Researcher: The target is the bacterial ribonuclease VapC, with this sequence: MKRFVDTNVLVYAYDRSAGEKHRAARALVEELWRTGEGCLSVQVLQEFYVSVTRKVRRPVSREEATGMVEDFLSWTVHSPLGRDVVHAAELGRRESLSFWDAMILTSARTLGCGVLLSEDLNPGQSYDGVKVVNPLRRESE

The starting nanobody, numbered sequentially along the chain, is: QVQLQESGGGLVQPGGSLRLSCAASGTDFSRALLGWYRQAPGKERELVASINYARTIMYAESVEGRFTISRDNVKNTLYLQMNSLKPEDTAMYYCRDMLKGSWGQGTQVTVSS

Modelled complex:
């Protein structure tokens, strides 16, 4: 089953300072490398690049970040069209989501992902057939 | 088109070392994302270590500090130095060109007393 990975989850997989979130995100990303079921978008890759080069506690070099982005081009990566912006704007208004969150969901829907792996949105809720799941939450039985 | 040939597996005692090699052809080795995977009996293949063209390396937590991945772009060869081997490292080890999705045939590593 294809699973779309939100930026924060991807960044945690490369941020050793994130503790348990790093370990959980790392295991998830390794599984998706093995299965080939991981999905991303250009937006996620752009946000990832900025985060790992500037926002994390131990930033990586621009060369290293570029290599990581190039590695992820082997995943299924959505390149938004102008029409996707319109869809996201309408979704965001309808569901009271930020525009950028609506763009993530629009990309996930366009790729046919049944699941968006995200820490932020409302886990358990579905948007246009995309269910949000928090892969970093450890409270389940 | 892409051809990957692993070697260097064998039987070792716990605490021992092995060095795996993977000779590659039919790929742009200098730009490849290369990885070692392993598959223990009854389990799925898991990523052990990867290295990209910019020398960014990822290790599985279970091997970090004990295994070292490296690449020789002149010889088109990927290496895995495995130290402090444990019985749970027993598996078939595979080389992979992760961008092309290509697999080698595997080399067996067995760690037993």
């Amino acid at each position: 089953m294809k699973r779309f990975v939100d930026t924060n989850v991807l960044v945690y997989a490369y941020d050793r300072s994130a503790g348990e979130k790093h370990r959980a995100a790392r295991a998830l990303v390794e599984e998706l490398w093995r299965t080939g079921e991981g999905c991303l978008s250009v937006q996620v890759l752009q946000e990832f690049y900025v985060s790992v080069t500037r926002k994390v506690r131990r930033p990586v070099s621009r060369e290293e970040a570029t290599g990581m982005v190039e590695d992820f081009l082997s995943w299924t990566v959505h390149s938004p069209l102008g029409r996707d912006v319109v869809h996201a704007a309408e979704l965001g208004r309808r569901e009271s989501l930020s525009f950028w969150d609506a763009m993530i969901l629009t990309s996930a829907r366009t790729l046919g992902c049944g699941v968006l792996l995200s820490e932020d949105l409302n886990p358990g809720q579905s948007y246009d057939g995309v269910k949000v799941v928090n892969p970093l939450r450890r409270e389940s039985e | 088109q892409v051809q990957l040939q692993e070697s260097g597996g064998g039987l070792v005692q716990p605490g021992g070392s092995l060095r795996l090699s993977c000779a590659a052809s039919g790929t742009d080795f200098s730009r490849a994302l290369l990885g070692w995977y392993r598959q223990a009996p009854g389990k799925e293949r898991e990523l052990v270590a990867s290295i990209n063209y910019a020398r960014t390396i990822m290790y599985a937590e279970s091997v970090e500090g004990r295994f070292t991945i490296s690449r020789d772009n002149v010889k088109n060869t990927l290496y895995l130095q495995m130290n402090s081997l444990k019985p749970e490292d027993t598996a078939m080890y595979y080389c992979r060109d992760m961008l092309k999705g290509s697999w080698g045939q595997g080399t067996q590593v067995t760690v037993s007393s």

Modeller: All the structures here are computed, and every effect on binding is a prediction drawn from them, not a measurement.

Researcher: Does A54P, in the binder's CDR2 loop, favour or disfavour binding?

Modeller: It is predicted to disfavour binding. Neither the starting design nor this mutant settles into a reliable position on the target, so there are no contacts to compare. Proline restricts the backbone and removes an amide hydrogen, which this loop may tolerate poorly.

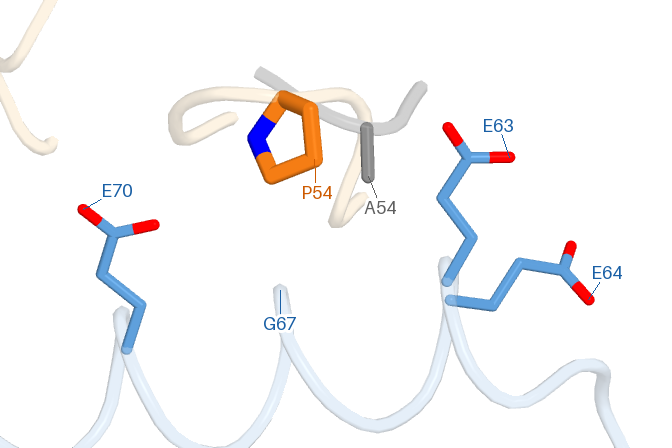
A54P near the target's Glu63, Glu64, Gly67 and Glu70, with the old side chain in gray, the new one in orange and target residues in blue. In every panel, a dashed line is a polar contact in that particular model; the text counts only contacts that most of the models share.

Researcher: How would you classify R96N in CDR3: affinity-enhancing, affinity-reducing or neutral?

Modeller: Affinity-reducing, by prediction. The swap replaces a long, positively charged side chain with a short, neutral amide. Reach or charge could matter, but the placement is uncertain with either residue, so I can't name a lost contact.

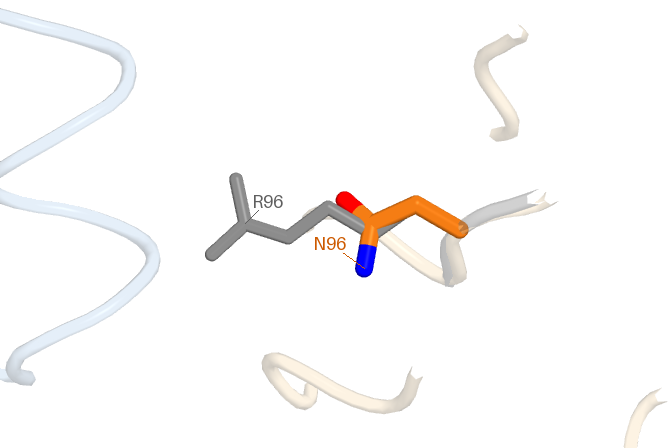
R96N, with the old binder laid onto the new pose and no target residue close enough to be drawn.

Researcher: Is M58L, in CDR2, likely to make the binder stickier?

Modeller: No, it is expected to be less sticky than the starting design. Leucine keeps the hydrophobic character of methionine but is branched and less flexible. With no dependable model of either complex, the contacts can't tell us whether that shape is the problem.

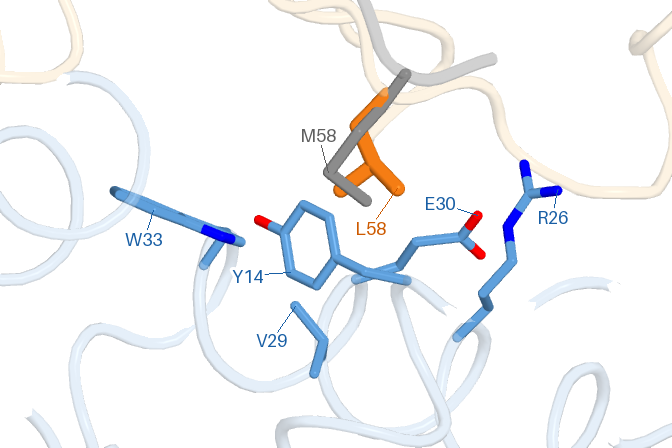
M58L beside the target's Tyr14, Arg26, Val29, Glu30 and Trp33.

Researcher: Is M58E at the same position harmful or helpful to the complex?

Modeller: Harmful, in the prediction. Glutamate puts a negative charge where the binder has a nonpolar side chain, and the binding arrangement remains unresolved. Since both a hydrophobic and a charged replacement lose to Met58, its flexible, uncharged chain may be what suits this position.

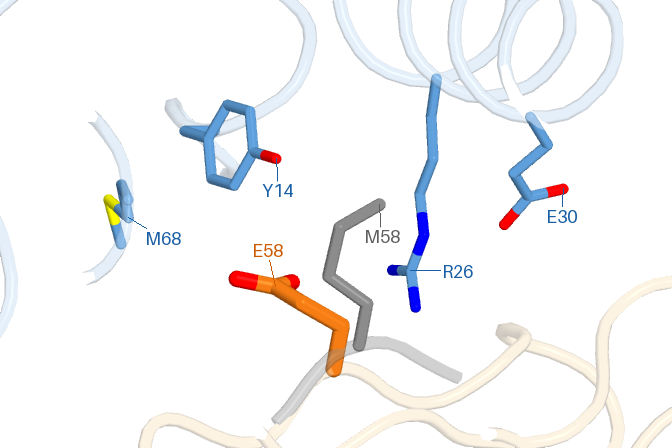
M58E beside the target's Tyr14, Arg26, Glu30 and Met68.

Researcher: Back in CDR3, does R96W favour binding or disfavour it?

Modeller: The models say it disfavours binding. Tryptophan offers a broad aromatic surface, but the mutant still finds no convincing way to sit on the target. Like asparagine, it gives up arginine's charge and several hydrogen-bond donors, a possible common cause.

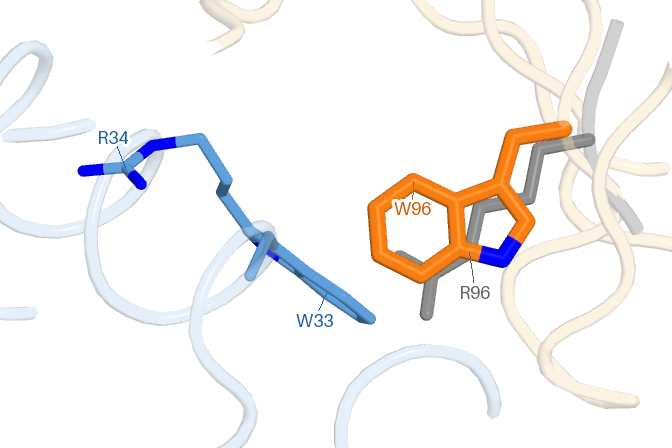
R96W near the target's Trp33 and Arg34.

Researcher: Where does A54L fall in terms of affinity?

Modeller: It is predicted to be affinity-reducing. Leucine adds considerable hydrophobic bulk at this CDR2 position, yet the complex is as poorly defined as it is with alanine. I have no trustworthy contacts to explain the drop.

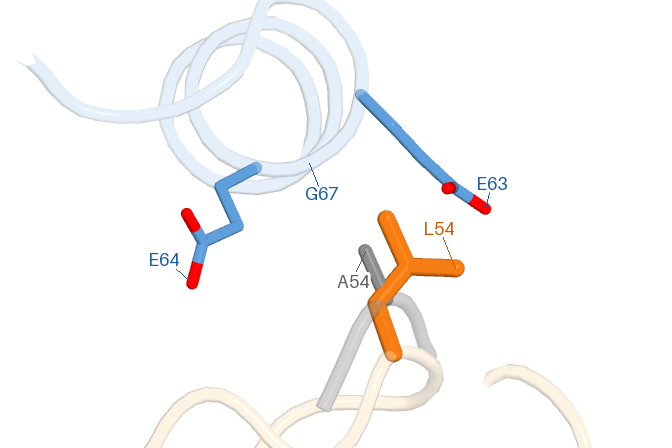
A54L near the target's Glu63, Glu64 and Gly67.

Researcher: Would M98D, in CDR3, make the binder stickier?

Modeller: No, likely less sticky, going by the prediction. Aspartate is short and charged, and it costs more than methionine to strip of water. That might hurt at an interface, though neither version is placed firmly enough to show it.

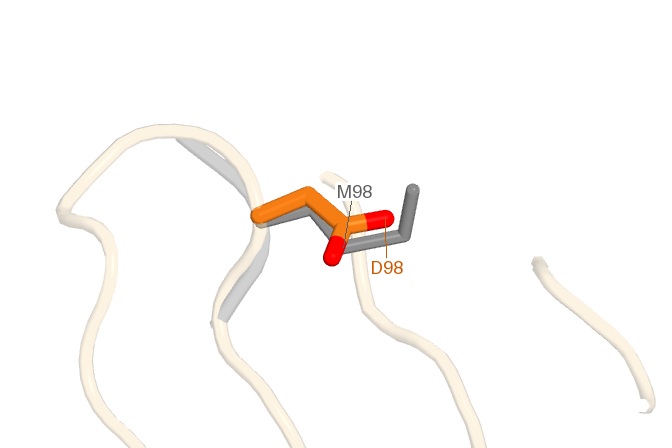
M98D, with the old binder laid onto the new pose and no target residue near enough to appear.

Researcher: Does Y53L in CDR2 help or harm the complex?

Modeller: It is computed to harm it. Leucine lacks tyrosine's ring and hydroxyl, leaving a side chain that cannot form hydrogen bonds. The docking is ambiguous before and after, so any link to lost polarity is tentative. The starting sequence remains the best design so far.

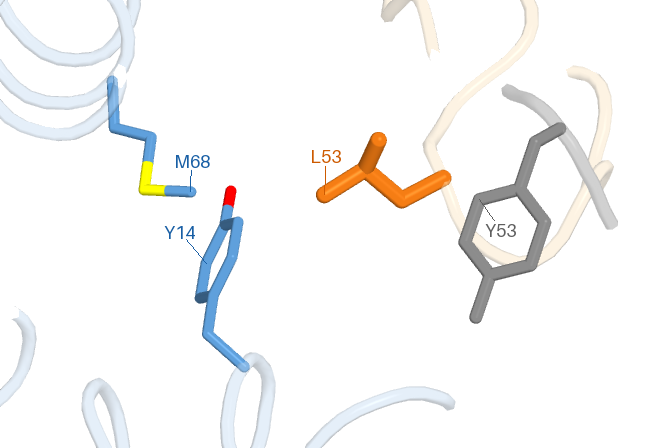
Y53L, with the old binder laid onto the new pose, near the target's Tyr14 and Met68.

Researcher: What does A54V do to binding?

Modeller: It favours binding in the prediction. The binder now takes up a well-defined position, with its Val54 resting against Glu63 on a target helix. Glutamate has a nonpolar stem that a small hydrophobic group can lie against. Since leucine and proline both do worse than alanine, I infer that valine's compact, branched shape matters more than hydrophobicity alone. This mutant becomes the best design so far.

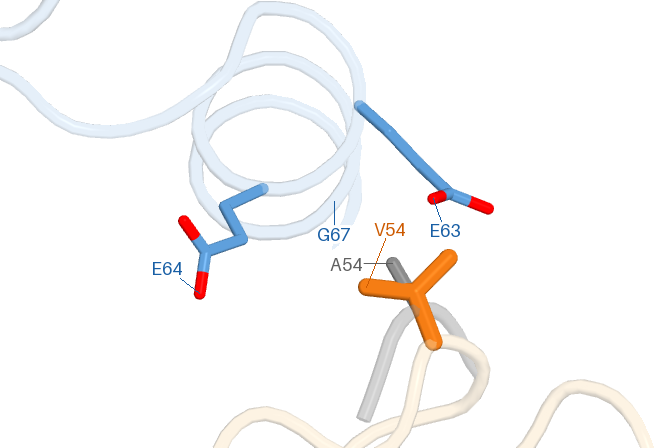
A54V beside the target's Glu63, Glu64 and Gly67.

Researcher: With Val54 in place, how would you classify Y53N?

Modeller: Roughly neutral for predicted affinity. The binder's Tyr53 lies against the target's Gly67 and Glu70 and hydrogen-bonds to Glu70, whereas Asn53 only grazes the two. The contacts don't explain why that loss costs so little, though it suggests the ring is not essential. The best design so far keeps tyrosine.

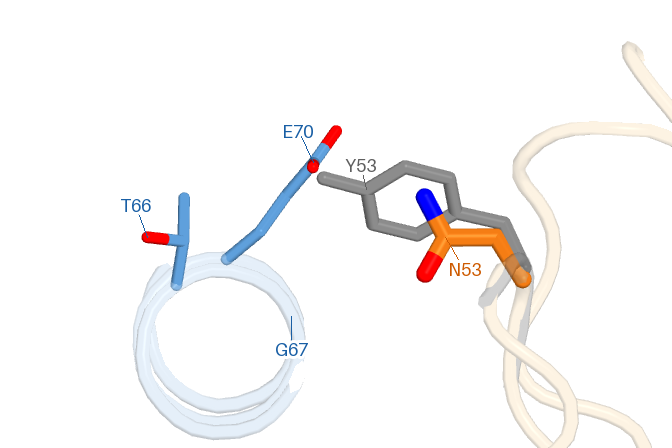
Y53N beside the target's Thr66, Gly67 and Glu70.

Researcher: Is Y53R likely to make that design stickier?

Modeller: Yes, it is predicted to be far stickier. The binder's Arg53 gives up tyrosine's contact with Gly67, but still lies along the target's Glu70 and now forms a salt bridge with it in place of the neutral hydrogen bond.

Charge pairing is the likely gain. Neutral asparagine does about as well as tyrosine, and nonpolar leucine does worse in the starting background, while arginine has both the reach and the charge to engage the carboxylate. The best design so far is now A54V/Y53R.

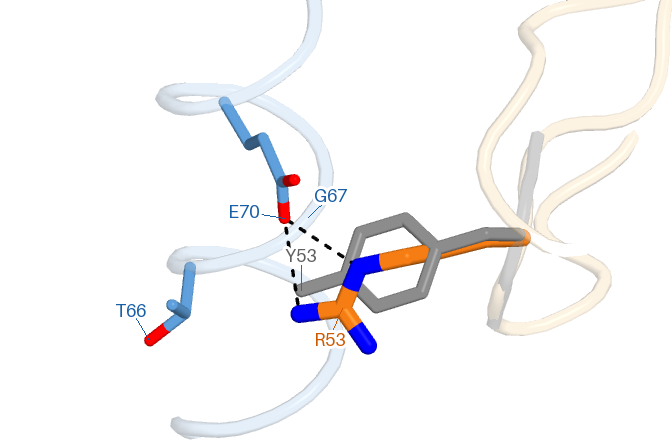
Y53R beside the target's Thr66, Gly67 and Glu70.

Researcher: On that background, is V54P harmful or helpful?

Modeller: Very harmful, as modelled. The binder's Val54 sits against the target's Glu63, but with proline the whole complex loses its clear arrangement. Proline has now done poorly here in two backgrounds. It may distort CDR2, which would also disturb the neighbouring Arg53, so valine stays.

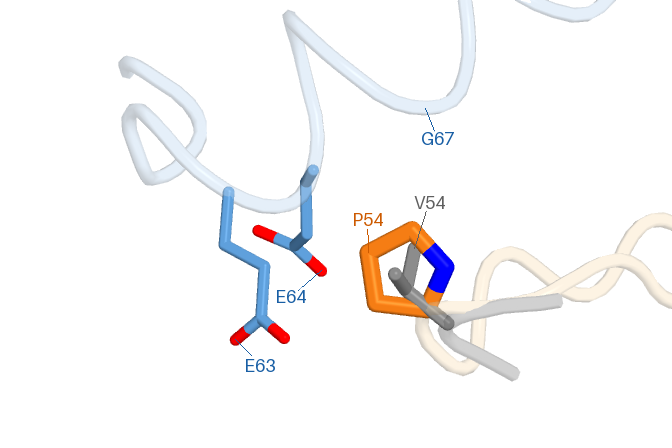
V54P, with the mutant laid onto the earlier design's pose, near the target's Glu63, Glu64 and Gly67.

Researcher: Does N52I, also in CDR2, favour or disfavour binding?

Modeller: It strongly disfavours predicted binding. The binder's Asn52 hydrogen-bonds to the target's Asp71, and with isoleucine the models no longer place the binder reliably. Isoleucine is similar in size but has no side-chain donor, so it would probably crowd the carboxylate without giving it a partner. Asn52 is retained.

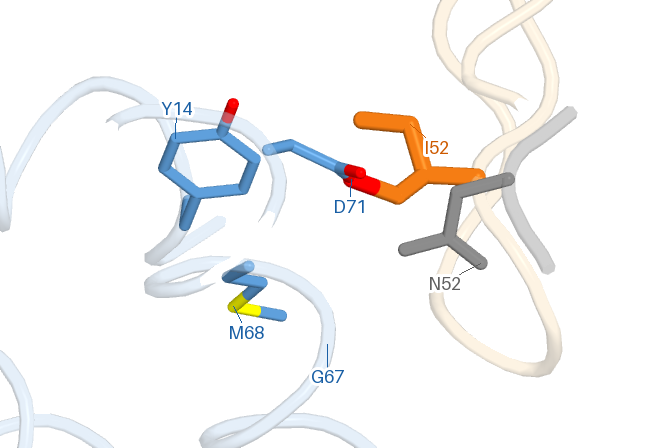
N52I near the target's Tyr14, Gly67, Met68 and Asp71.

Researcher: How does L99K in CDR3 rate for affinity?

Modeller: Affinity-enhancing, according to the prediction. The binder's Leu99 touches the target's Trp33, Asp71 and Ser74. Lys99 lets go of Trp33, stays against the other two and adds a salt bridge to Asp71.

Elsewhere, the binder's Met58 loses contact with the target's Tyr14, and Arg53 no longer lies closely along Glu70, although their salt bridge survives. Giving Asp71 a positive partner apparently outweighs those losses. Lys99 joins the best design so far.

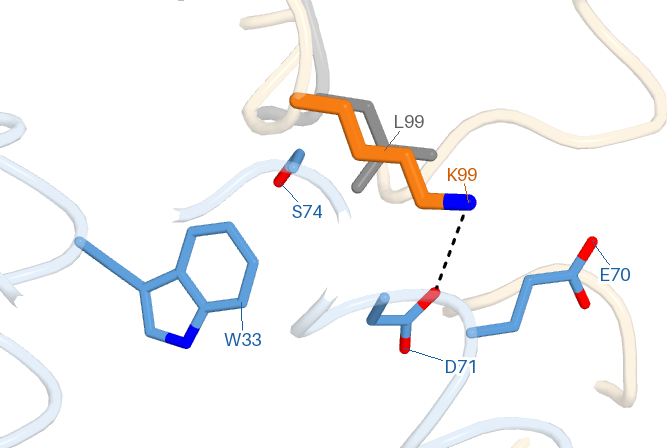
L99K beside the target's Trp33, Glu70, Asp71 and Ser74.

Researcher: And would R96Y make this design stickier?

Modeller: No, it is expected to be less sticky. The binder's Arg96 hydrogen-bonds to the backbone of the target's Trp33 and Arg34, and also leans on Arg34. Tyr96 makes only glancing contact with them. Arginine's long chain and multiple donors seem suited to reaching backbone carbonyls, which would also fit the poorer results for asparagine and tryptophan. Arg96 stays.

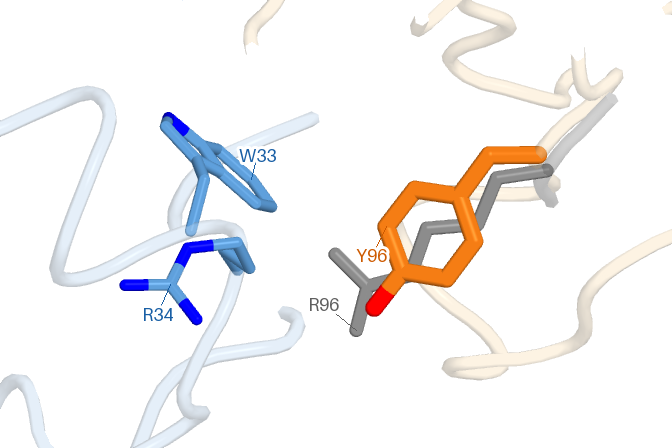
R96Y beside the target's Trp33 and Arg34.

Researcher: Which design is best overall?

Modeller: The one carrying Y53R/A54V/L99K. It is predicted to bind far better than the starting design and has a well-defined modelled interface. Its sequence is: QVQLQESGGGLVQPGGSLRLSCAASGTDFSRALLGWYRQAPGKERELVASINRVRTIMYAESVEGRFTISRDNVKNTLYLQMNSLKPEDTAMYYCRDMKKGSWGQGTQVTVSS

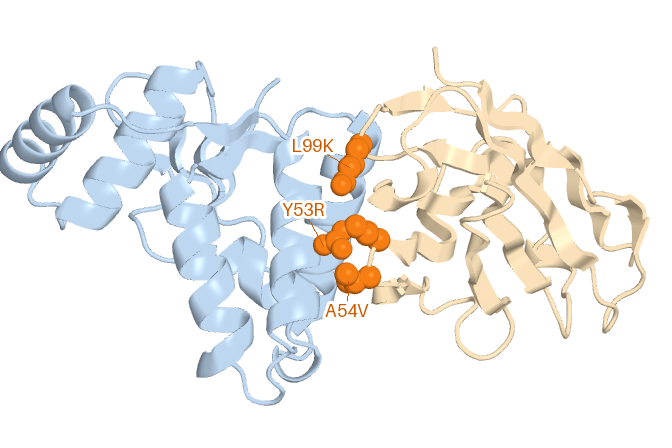
The whole final complex, with the target in pale blue, the binder in pale orange and the side chains that differ from the start as orange spheres.

Researcher: What does this target want from a binder?

Modeller: The predictions favour positive charges and hydrogen-bond donors facing the acidic helix that carries the target's Glu70 and Asp71. The binder's Arg53, together with Arg31 in CDR1, forms salt bridges with Glu70, while Lys99 and Asn52 engage Asp71. Beside them, position 54 does best with a compact valine against Glu63.

Around the target's Trp33 and Arg34, the models favour the binder's Arg96 for bonding to the backbone, with Leu33 and Met98 providing nonpolar contact to the tryptophan ring. They also favour keeping the flexible Met58, which rests on the target's Arg26.

Other contacts appear in the model but are untested by swaps. The binder's Tyr59 backbone bonds to Arg26. In its framework, Tyr37 lies against the target's Arg34 and Leu47 against Glu30, while Glu44 and Glu64 pair with the target's Arg34 and Arg16, respectively.

The predictions argue most strongly against proline at binder position 54 and against trading the donor at 52 for isoleucine. They also disfavour aromatic residues or asparagine at 96, leucine at 53, 54 or 58, and acidic replacements for Met58 or Met98, though most of those comparisons come from uncertain structures. Overall, they favour matching each acidic target residue in the core of the site with a suitable polar partner, and keeping hydrophobic side chains where their shape fits.